Swapping side chains on a nanobody against a DUF4412 protein

The target is a DUF4412 domain-containing protein from Maricaulaceae, and the sequence may be just one domain of it.

Target sequence: MIQTSLIAAIIATGANAVGWGAEPLTPQADFRMITQIQDQSSGMTMEAELRHSNGRFRMETQFQGQDAVVLIDPASTTVTILMSMSGMRLAMDVAADDSGFDIPVADDRLGEPVGTDIVAGEPCTLYRFETEDASGGEALGCLTDDYIVLRVSVPDEGAVFEAREFERAEQEDRWFVVPQGYQRMSMGAMGAFPR

Starting nanobody sequence: QVQLQESGGGLVQAGGSLRLSCAASERLSSSTTWGWFRQAPGREREFLAQIMLVGLFMYYAESVKDRTTISRDNAKNTVYLEMNNLNADDTGIYFCAARRSLSFFGLGGYEYWGQGTQVTVSS

The two are predicted to dock like this:
Amino acid sequence: MIQTSLIAAIIATGANAVGWGAEPLTPQADFRMITQIQDQSSGMTMEAELRHSNGRFRMETQFQGQDAVVLIDPASTTVTILMSMSGMRLAMDVAADDSGFDIPVADDRLGEPVGTDIVAGEPCTLYRFETEDASGGEALGCLTDDYIVLRVSVPDEGAVFEAREFERAEQEDRWFVVPQGYQRMSMGAMGAFPR
Amino acid sequence: QVQLQESGGGLVQAGGSLRLSCAASERLSSSTTWGWFRQAPGREREFLAQIMLVGLFMYYAESVKDRTTISRDNAKNTVYLEMNNLNADDTGIYFCAARRSLSFFGLGGYEYWGQGTQVTVSS
Repeated sequence: MIQTSLIAAIIATGANAVGWGAEPLTPQADFRMITQIQDQSSGMTMEAELRHSNGRFRMETQFQGQDAVVLIDPASTTVTILMSMSGMRLAMDVAADDSGFDIPVADDRLGEPVGTDIVAGEPCTLYRFETEDASGGEALGCLTDDYIVLRVSVPDEGAVFEAREFERAEQEDRWFVVPQGYQRMSMGAMGAFPR
Repeated sequence: QVQLQESGGGLVQAGGSLRLSCAASERLSSSTTWGWFRQAPGREREFLAQIMLVGLFMYYAESVKDRTTISRDNAKNTVYLEMNNLNADDTGIYFCAARRSLSFFGLGGYEYWGQGTQVTVSS
């Protein structure tokens, strides 16, 4: 079965919040989590650190010796990717409409709860979501009362996003900006780099 | 409709190298994620490699990471797979695939798939 991204239905990635019944339910607290993510297209599982403050997200992952950081700011039309390559610190801006980055954020079309659970020691309420794909799949999200998504699961595949560690704590502004010493690059210039 | 076409398959001797390419019928944006898969007879399709972030970030299946390289040429709208030290277990149909997002998480499936190219490894 070709499973369309079910998070595309519950994520706002710099998109126009036109509001014909779908407004993002931005988490109402600062938090940090370690999350396990299953890449449905490759079947690979990876771990990432996710931080949030005031609608801004930072996701950091290390995988196969490669590090990347993604900065998402709802006030920006771009998503910023931070990388280290061959001793260079690079920041690449990608148009938010083209980014496709999937941070689980619910929207205001939450239906009736279908259950409760505890994820990473945190109570959450289960909601059913419909995906946008042509196959019409469904997913379960487990959300806290302050709209933090702790788990997303799909039938037959289990959790595709799941918090392993979770903490409500202040997240300093410095986490959500490009650090000093990073060289800004456009998408076109990044494609010119040798492998 | 975007179509992907693989080339470079065929017969390879054990211990040899495989070099595949895959071209899209239309230009895809630089944010496109490309992947390579293979399928041996009677087996499920197997992920091999994925390239994203304008060609700067590559993921490989653990079983092949030591002998496999994925790369892309944005100007030619083409992705490549190189695999060394082939053995009989590498025989199968090799597919390229693409999706339009930069997602690190790949929480969507691939949108476009090639027809596949046969690779046969002789012992």

The site is a greasy strand surface that includes the target's Met44, Phe63, Ile81 and Met83, with acidic Asp39 and Asp102 nearby. The nanobody reaches it mainly through its CDR2 and CDR3 loops. Numbering runs sequentially along each chain, not by an antibody scheme. Every structure and every effect on binding here is a computed prediction, not a measurement. Each step swaps binder residues in the best design so far.

Is the variant with Leu107 to Tyr in CDR3 predicted to bind more tightly? No, binding is essentially unchanged. Leucine rests on the target's Ile7 and tyrosine on its Val160, trading one greasy contact for another. The starting design stays.

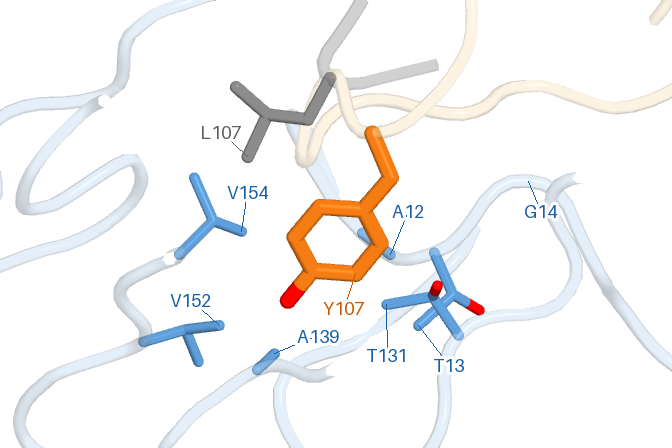
Leu107 to Tyr near the target's Thr131, Val152 and Val154, with the old side chain gray, the new one orange and target residues blue. Each close-up shows one of several predicted models, with close polar atoms joined by dashes; the description keeps to bonds found in a majority of the models.

How does Gly106 to His, in CDR3, rate? Most likely beneficial to predicted binding, and it is carried forward. Glycine grazes the target's Asp39, Gln40 and Ser41, and histidine only brushes Asp39, so the local contacts explain little. The benefit may be indirect, since the binder's Met52 now meets the target's Phe63.

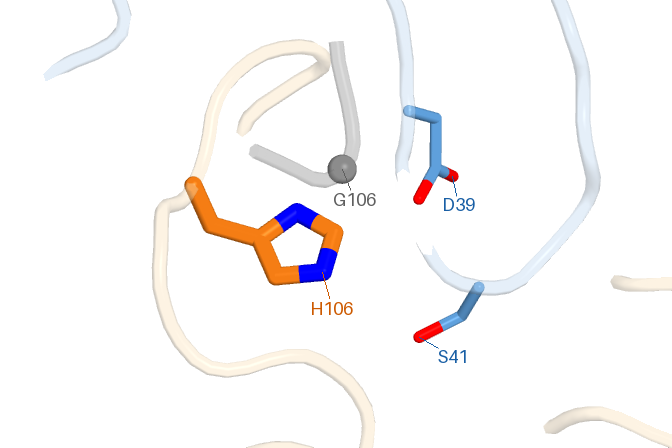
Gly106 to His beside the target's Asp39 and Ser41.

Tighter or looser after Ser101 to Asp, Phe105 to Ser and Leu107 to His, all in CDR3? Far looser, by prediction, so they are dropped. Ser101 hardly touches the target, but Phe105 lies against its Ile37 and Asp102, and Leu107 against its Leu6 and Val160. The variant has no reliable placement. Making two greasy contacts polar is a plausible cause, though no swap can be singled out.

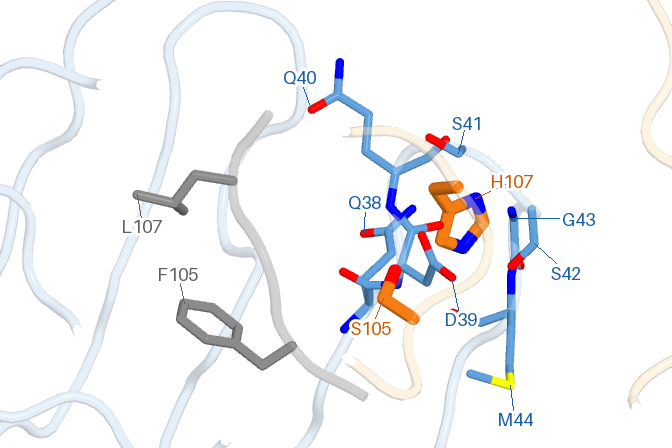
Phe105 to Ser and Leu107 to His, with the target's Gln38 through Met44.

What does Tyr110 to Ile, late in CDR3, do? It greatly weakens predicted binding and is discarded. Tyrosine leans on the target's Ser41, and with isoleucine no dependable complex emerges. One small contact hardly explains this, so the ring may also support the loop's shape.

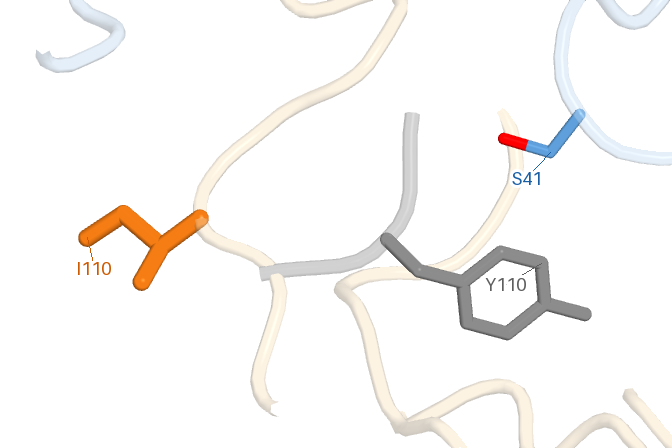
Tyr110 to Ile next to the target's Ser41.

Does the variant with Met52 to Val and Phe57 to Val in CDR2, plus Arg99 to Asn in CDR3, bind more tightly? No, predicted binding is far weaker, and the set is dropped. Met52 covers the target's Met44 and Phe63, Phe57 spans its Phe63, Gln66, Asp67, Ala68 and Met83, and Arg99 forms a salt bridge with its Asp39. The variant finds no convincing fit. Shorter side chains and the lost charge could each contribute.

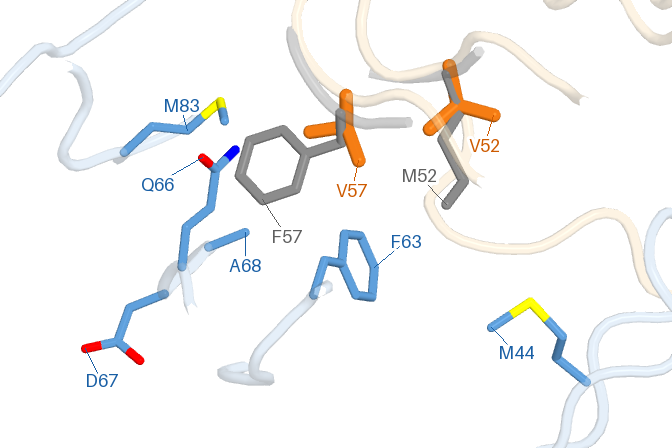
Met52 to Val and Phe57 to Val among the target's Met44, Phe63, Gln66 and Met83.

How does Tyr59 to Glu, in CDR2, rate? Most likely harmful to predicted binding, so tyrosine stays. Its ring touches the target's Ser42, Met44, Phe63 and Gln64. Glutamate keeps only Met44 and Phe63 and brings a negative charge close to the target's Asp39. Repulsion and thinner packing probably both count.

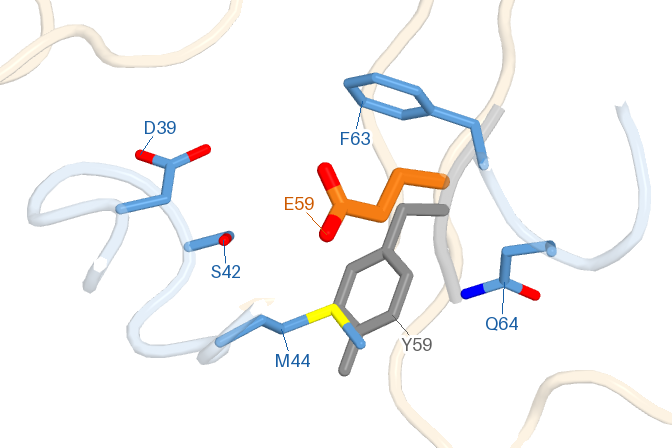
Tyr59 to Glu with the target's Asp39, Ser42, Met44, Phe63 and Gln64.

Tighter or looser after Phe104 to Leu in CDR3? Neither, really, in the prediction, and the swap is not kept. Phenylalanine nestles among the target's Met46, Thr61, Phe63 and Ala68, while leucine holds Met46 and reaches the target's Phe101. This pocket seems to accept hydrophobic bulk with or without a ring.

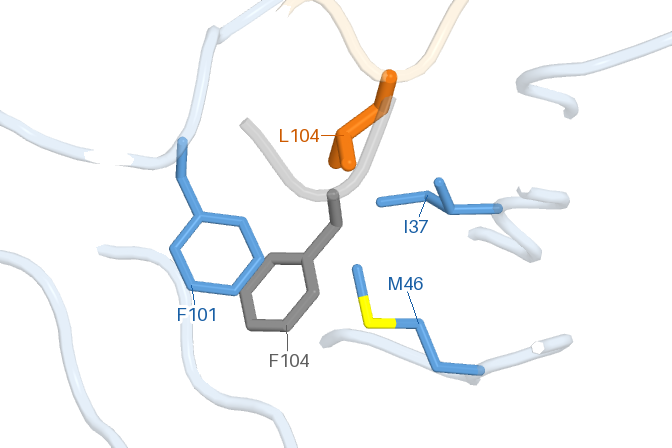
Phe104 to Leu near the target's Ile37, Met46 and Phe101.

What does His106 to Ile do? Nothing notable: predicted binding holds steady, and histidine stays. Both residues only skim the target's Asp39, although the binder's Phe104 gains contact with the target's Phe101. The earlier gain at 106 may therefore come from replacing glycine more than from histidine's own chemistry.

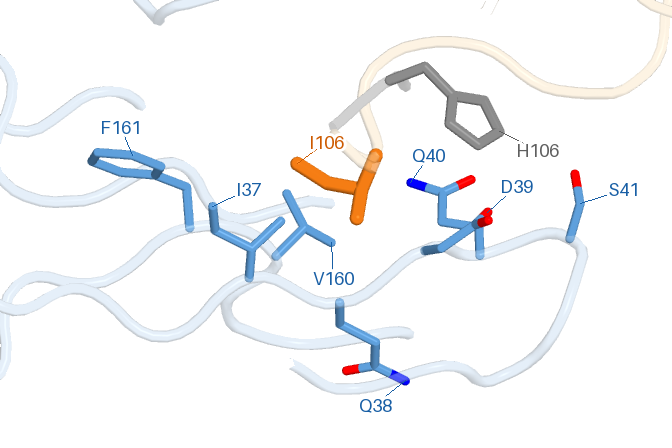
His106 to Ile with the target's Ile37 through Ser41, Val160 and Phe161.

Does the variant with Leu56 to Val in CDR2, plus Ser103 to Thr and Gly109 to Tyr in CDR3, bind more tightly? No, predicted binding is about the same, and none is kept. Leu56 sits among the target's Met83, Met85, Met92 and Met190, of which valine reaches only Met83. Threonine preserves serine's hydrogen bond to the target's Asp102 and adds contact with its Phe101. Position 109 barely meets the target either way. Small gains and losses may cancel.

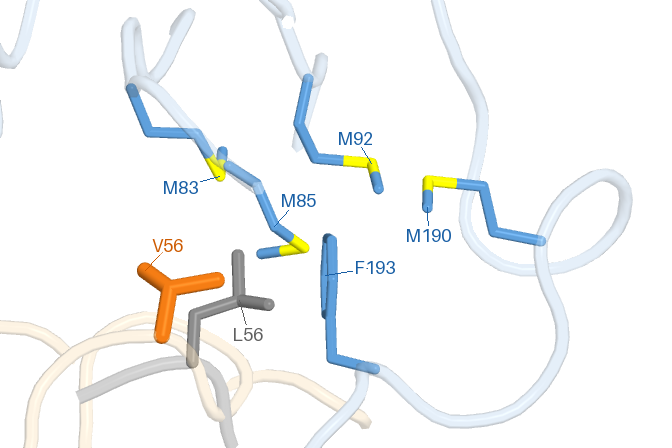
Leu56 to Val by the target's Met83, Met85, Met92 and Met190.

How do Gly55 to Pro in CDR2, with Ser101 to Thr and Tyr110 to Pro in CDR3, rate? Most likely very harmful to predicted binding, and they are left behind. Gly55 has no lasting target contact, Ser101 grazes the target's Ser99 and Gly100, and Tyr110 rests on its Ser41. The variant cannot be placed with confidence. Prolines may distort the loops, and losing Tyr110 was already costly alone, but the blame cannot be divided.

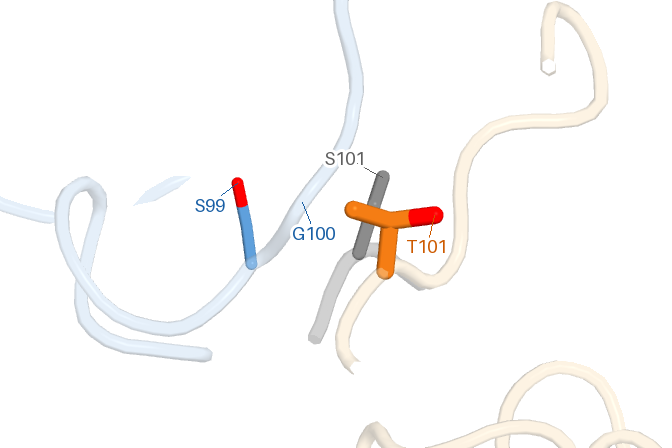
Ser101 to Thr beside the target's Ser99 and Gly100.

Tighter or looser after Leu56 to Ser? Much looser, as modelled, so leucine stays. It fills the target's methionine cluster, whereas the serine variant settles into no trustworthy pose. Since valine was tolerated alongside other swaps, the likely problem is a small polar group in a greasy hollow.

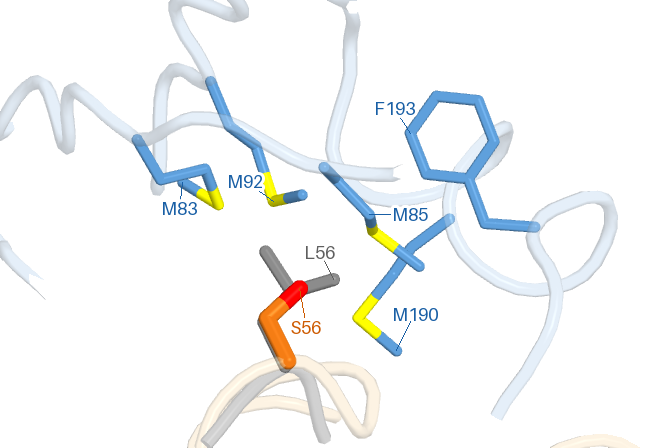
Leu56 to Ser facing the target's Met83, Met85, Met92, Met190 and Phe193.

What does Tyr59 to Phe do? It sharply weakens predicted binding and is not kept. Tyrosine lies across the target's Ser42, Met44, Phe63 and Gln64, yet removing just its hydroxyl leaves no credible complex. A polar tip may matter here, which would fit the milder loss with glutamate, but the contacts show no hydrogen bond to explain it.

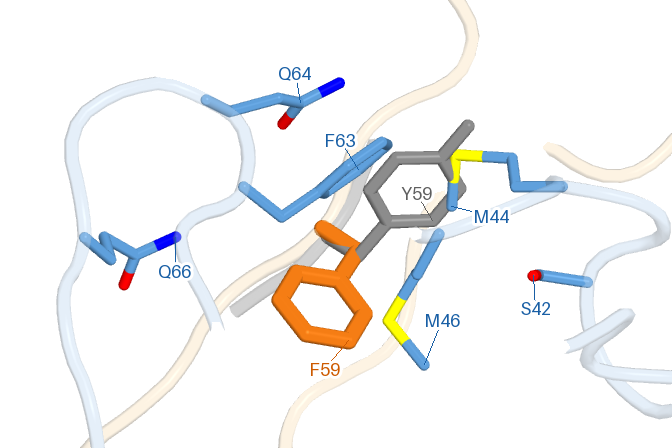
Tyr59 to Phe among the target's Ser42, Met44, Phe63 and Gln64.

Does the variant with Ser103 to Gly in CDR3 bind more tightly? Yes, it is predicted to bind much more tightly and becomes the best design so far. Serine hydrogen-bonds to the target's Asp102, and glycine does so through its backbone. The binder's Phe104 now also touches that aspartate, and its Ser29 and Ser31 bond to the target's Asp97 and Ser99, though a few other contacts go. Glycine may let the loop settle in a way that serine and threonine do not.

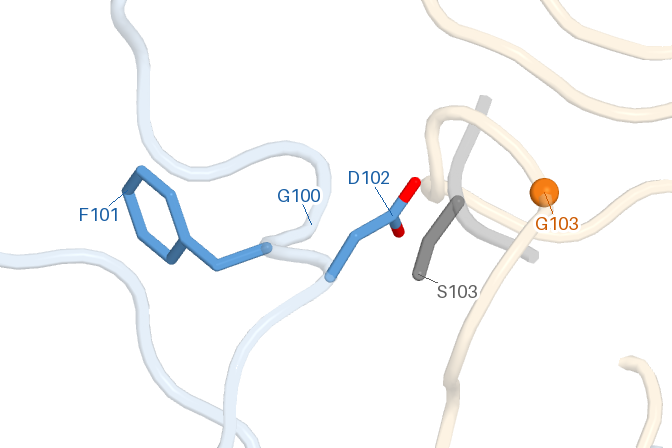
Ser103 to Gly alongside the target's Gly100, Phe101 and Asp102.

How do Leu102 to Phe, Leu107 to Ile and Gly108 to Pro, all in CDR3, rate? Most likely harmful to predicted binding, so they are dropped. The pose shifts. Position 102 moves from the target's Val79 to its Met46 and Phe101, and 107 leaves its Leu6, Thr131, Ala139 and Val152 for Ile37 and Asp39. Proline presses on the target's Asp133, which glycine only grazed. The new hydrogen bonds from the binder's Ser29 and Ser31 are lost, perhaps because a bulkier, stiffer loop seats differently.

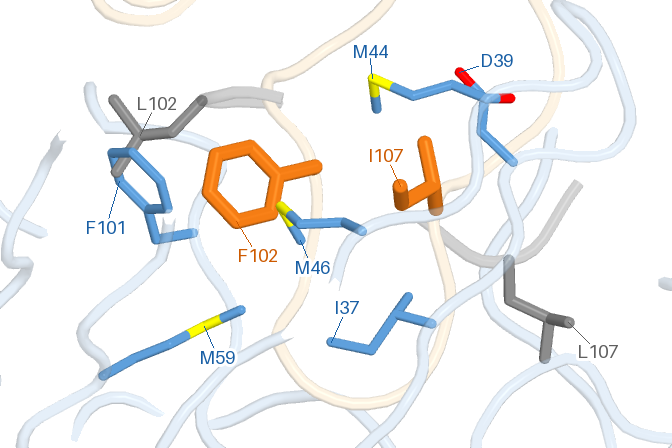
Leu102 to Phe and Leu107 to Ile with the target's Ile37, Asp39, Met46 and Phe101.

Tighter or looser after Leu53 to Val in CDR2, with Leu102 to Arg and Gly108 to Asn in CDR3? Tighter, by prediction, and all three are carried forward. The pose shifts, and position 53 trades the target's Ile81 for its Phe101, while the binder's Phe57 picks up Ile81. Arginine replaces leucine's contact with the target's Val79 by a salt bridge to its Asp102, and asparagine rests on its Asp133. The charge pair may offset lost hydrogen bonds, including Gly103's, but no swap earns the credit alone.

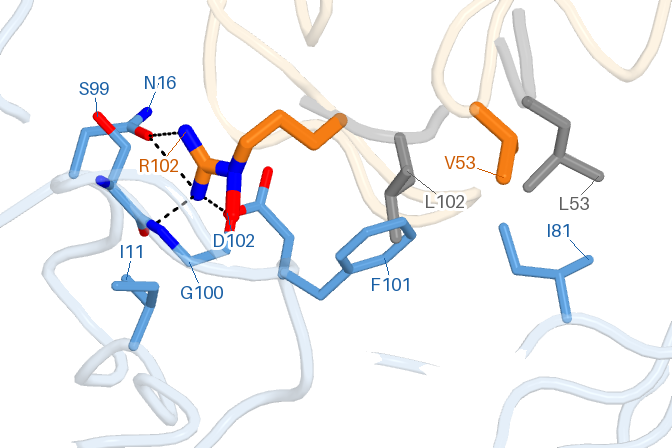
Leu53 to Val and Leu102 to Arg near the target's Ile81, Phe101 and Asp102.

What do Leu56 to Met and Tyr59 to Leu in CDR2, with Glu111 to Gly in CDR3, do? They greatly weaken predicted binding and are discarded. Leu56 now lies on the target's Ile81, Met83 and Met187, Tyr59 on its Ser42, Gly43, Met44 and Gln64, and Glu111 scarcely reaches its Asp133. The variant's placement is uncertain. Earlier steps make losing Tyr59 a suspect, though this one does not isolate it.

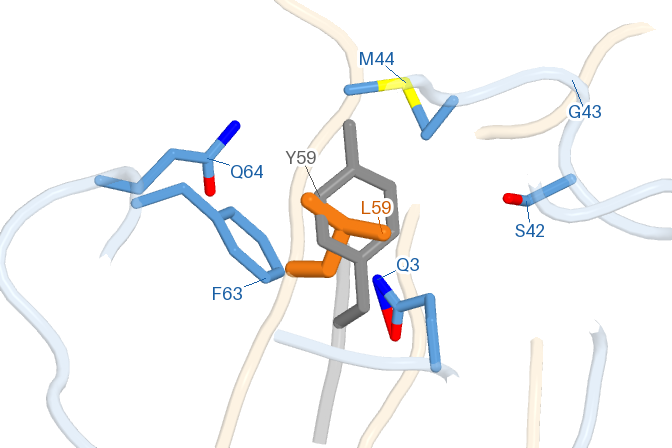
Tyr59 to Leu by the target's Ser42, Gly43, Met44, Phe63 and Gln64.

Does the variant with Val54 to Pro in CDR2 bind more tightly? No, predicted binding is far weaker, so valine stays. It touches the target's Val94, whereas proline meets its Met187 in a shifted pose. Despite some new contacts, the binder's Phe57 loses the target's Gln66 and Met83, and the binder's Arg102 loses its salt bridge. Proline probably bends CDR2 away from a good fit.

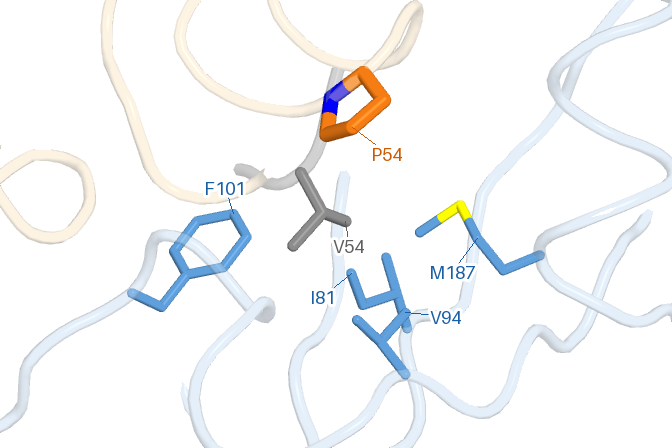
Val54 to Pro among the target's Ile81, Val94, Phe101 and Met187.

The best design overall carries Leu53 to Val, Leu102 to Arg, Ser103 to Gly, Gly106 to His and Gly108 to Asn. It is predicted to bind far better than the start, with a confidently modelled interface.

Final nanobody sequence: QVQLQESGGGLVQAGGSLRLSCAASERLSSSTTWGWFRQAPGREREFLAQIMVVGLFMYYAESVKDRTTISRDNAKNTVYLEMNNLNADDTGIYFCAARRSRGFFHLNGYEYWGQGTQVTVSS

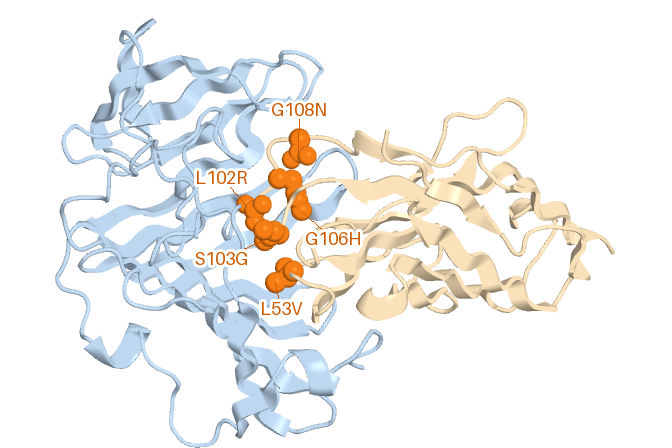
The final complex, with the target pale blue, the binder pale orange and the side chains that differ from the start as orange spheres.

So what does this target want from a binder? The predictions favor hydrophobic side chains over its strands, from the binder's Met52, Val54, Leu56, Phe57, Phe104 and Phe105, with leucine also serving at 104. They favor tyrosine at 59 and 110, glycine at 103, and histidine or isoleucine over glycine at 106. Around the greasy core, the binder's Arg99, Arg100 and Arg102 pair with the target's Asp39, Glu132 and Asp102, though none was tested alone. The predictions argue against serine at 56, proline at 54, an acid near the target's Asp39, and giving up either tyrosine, even for phenylalanine at 59.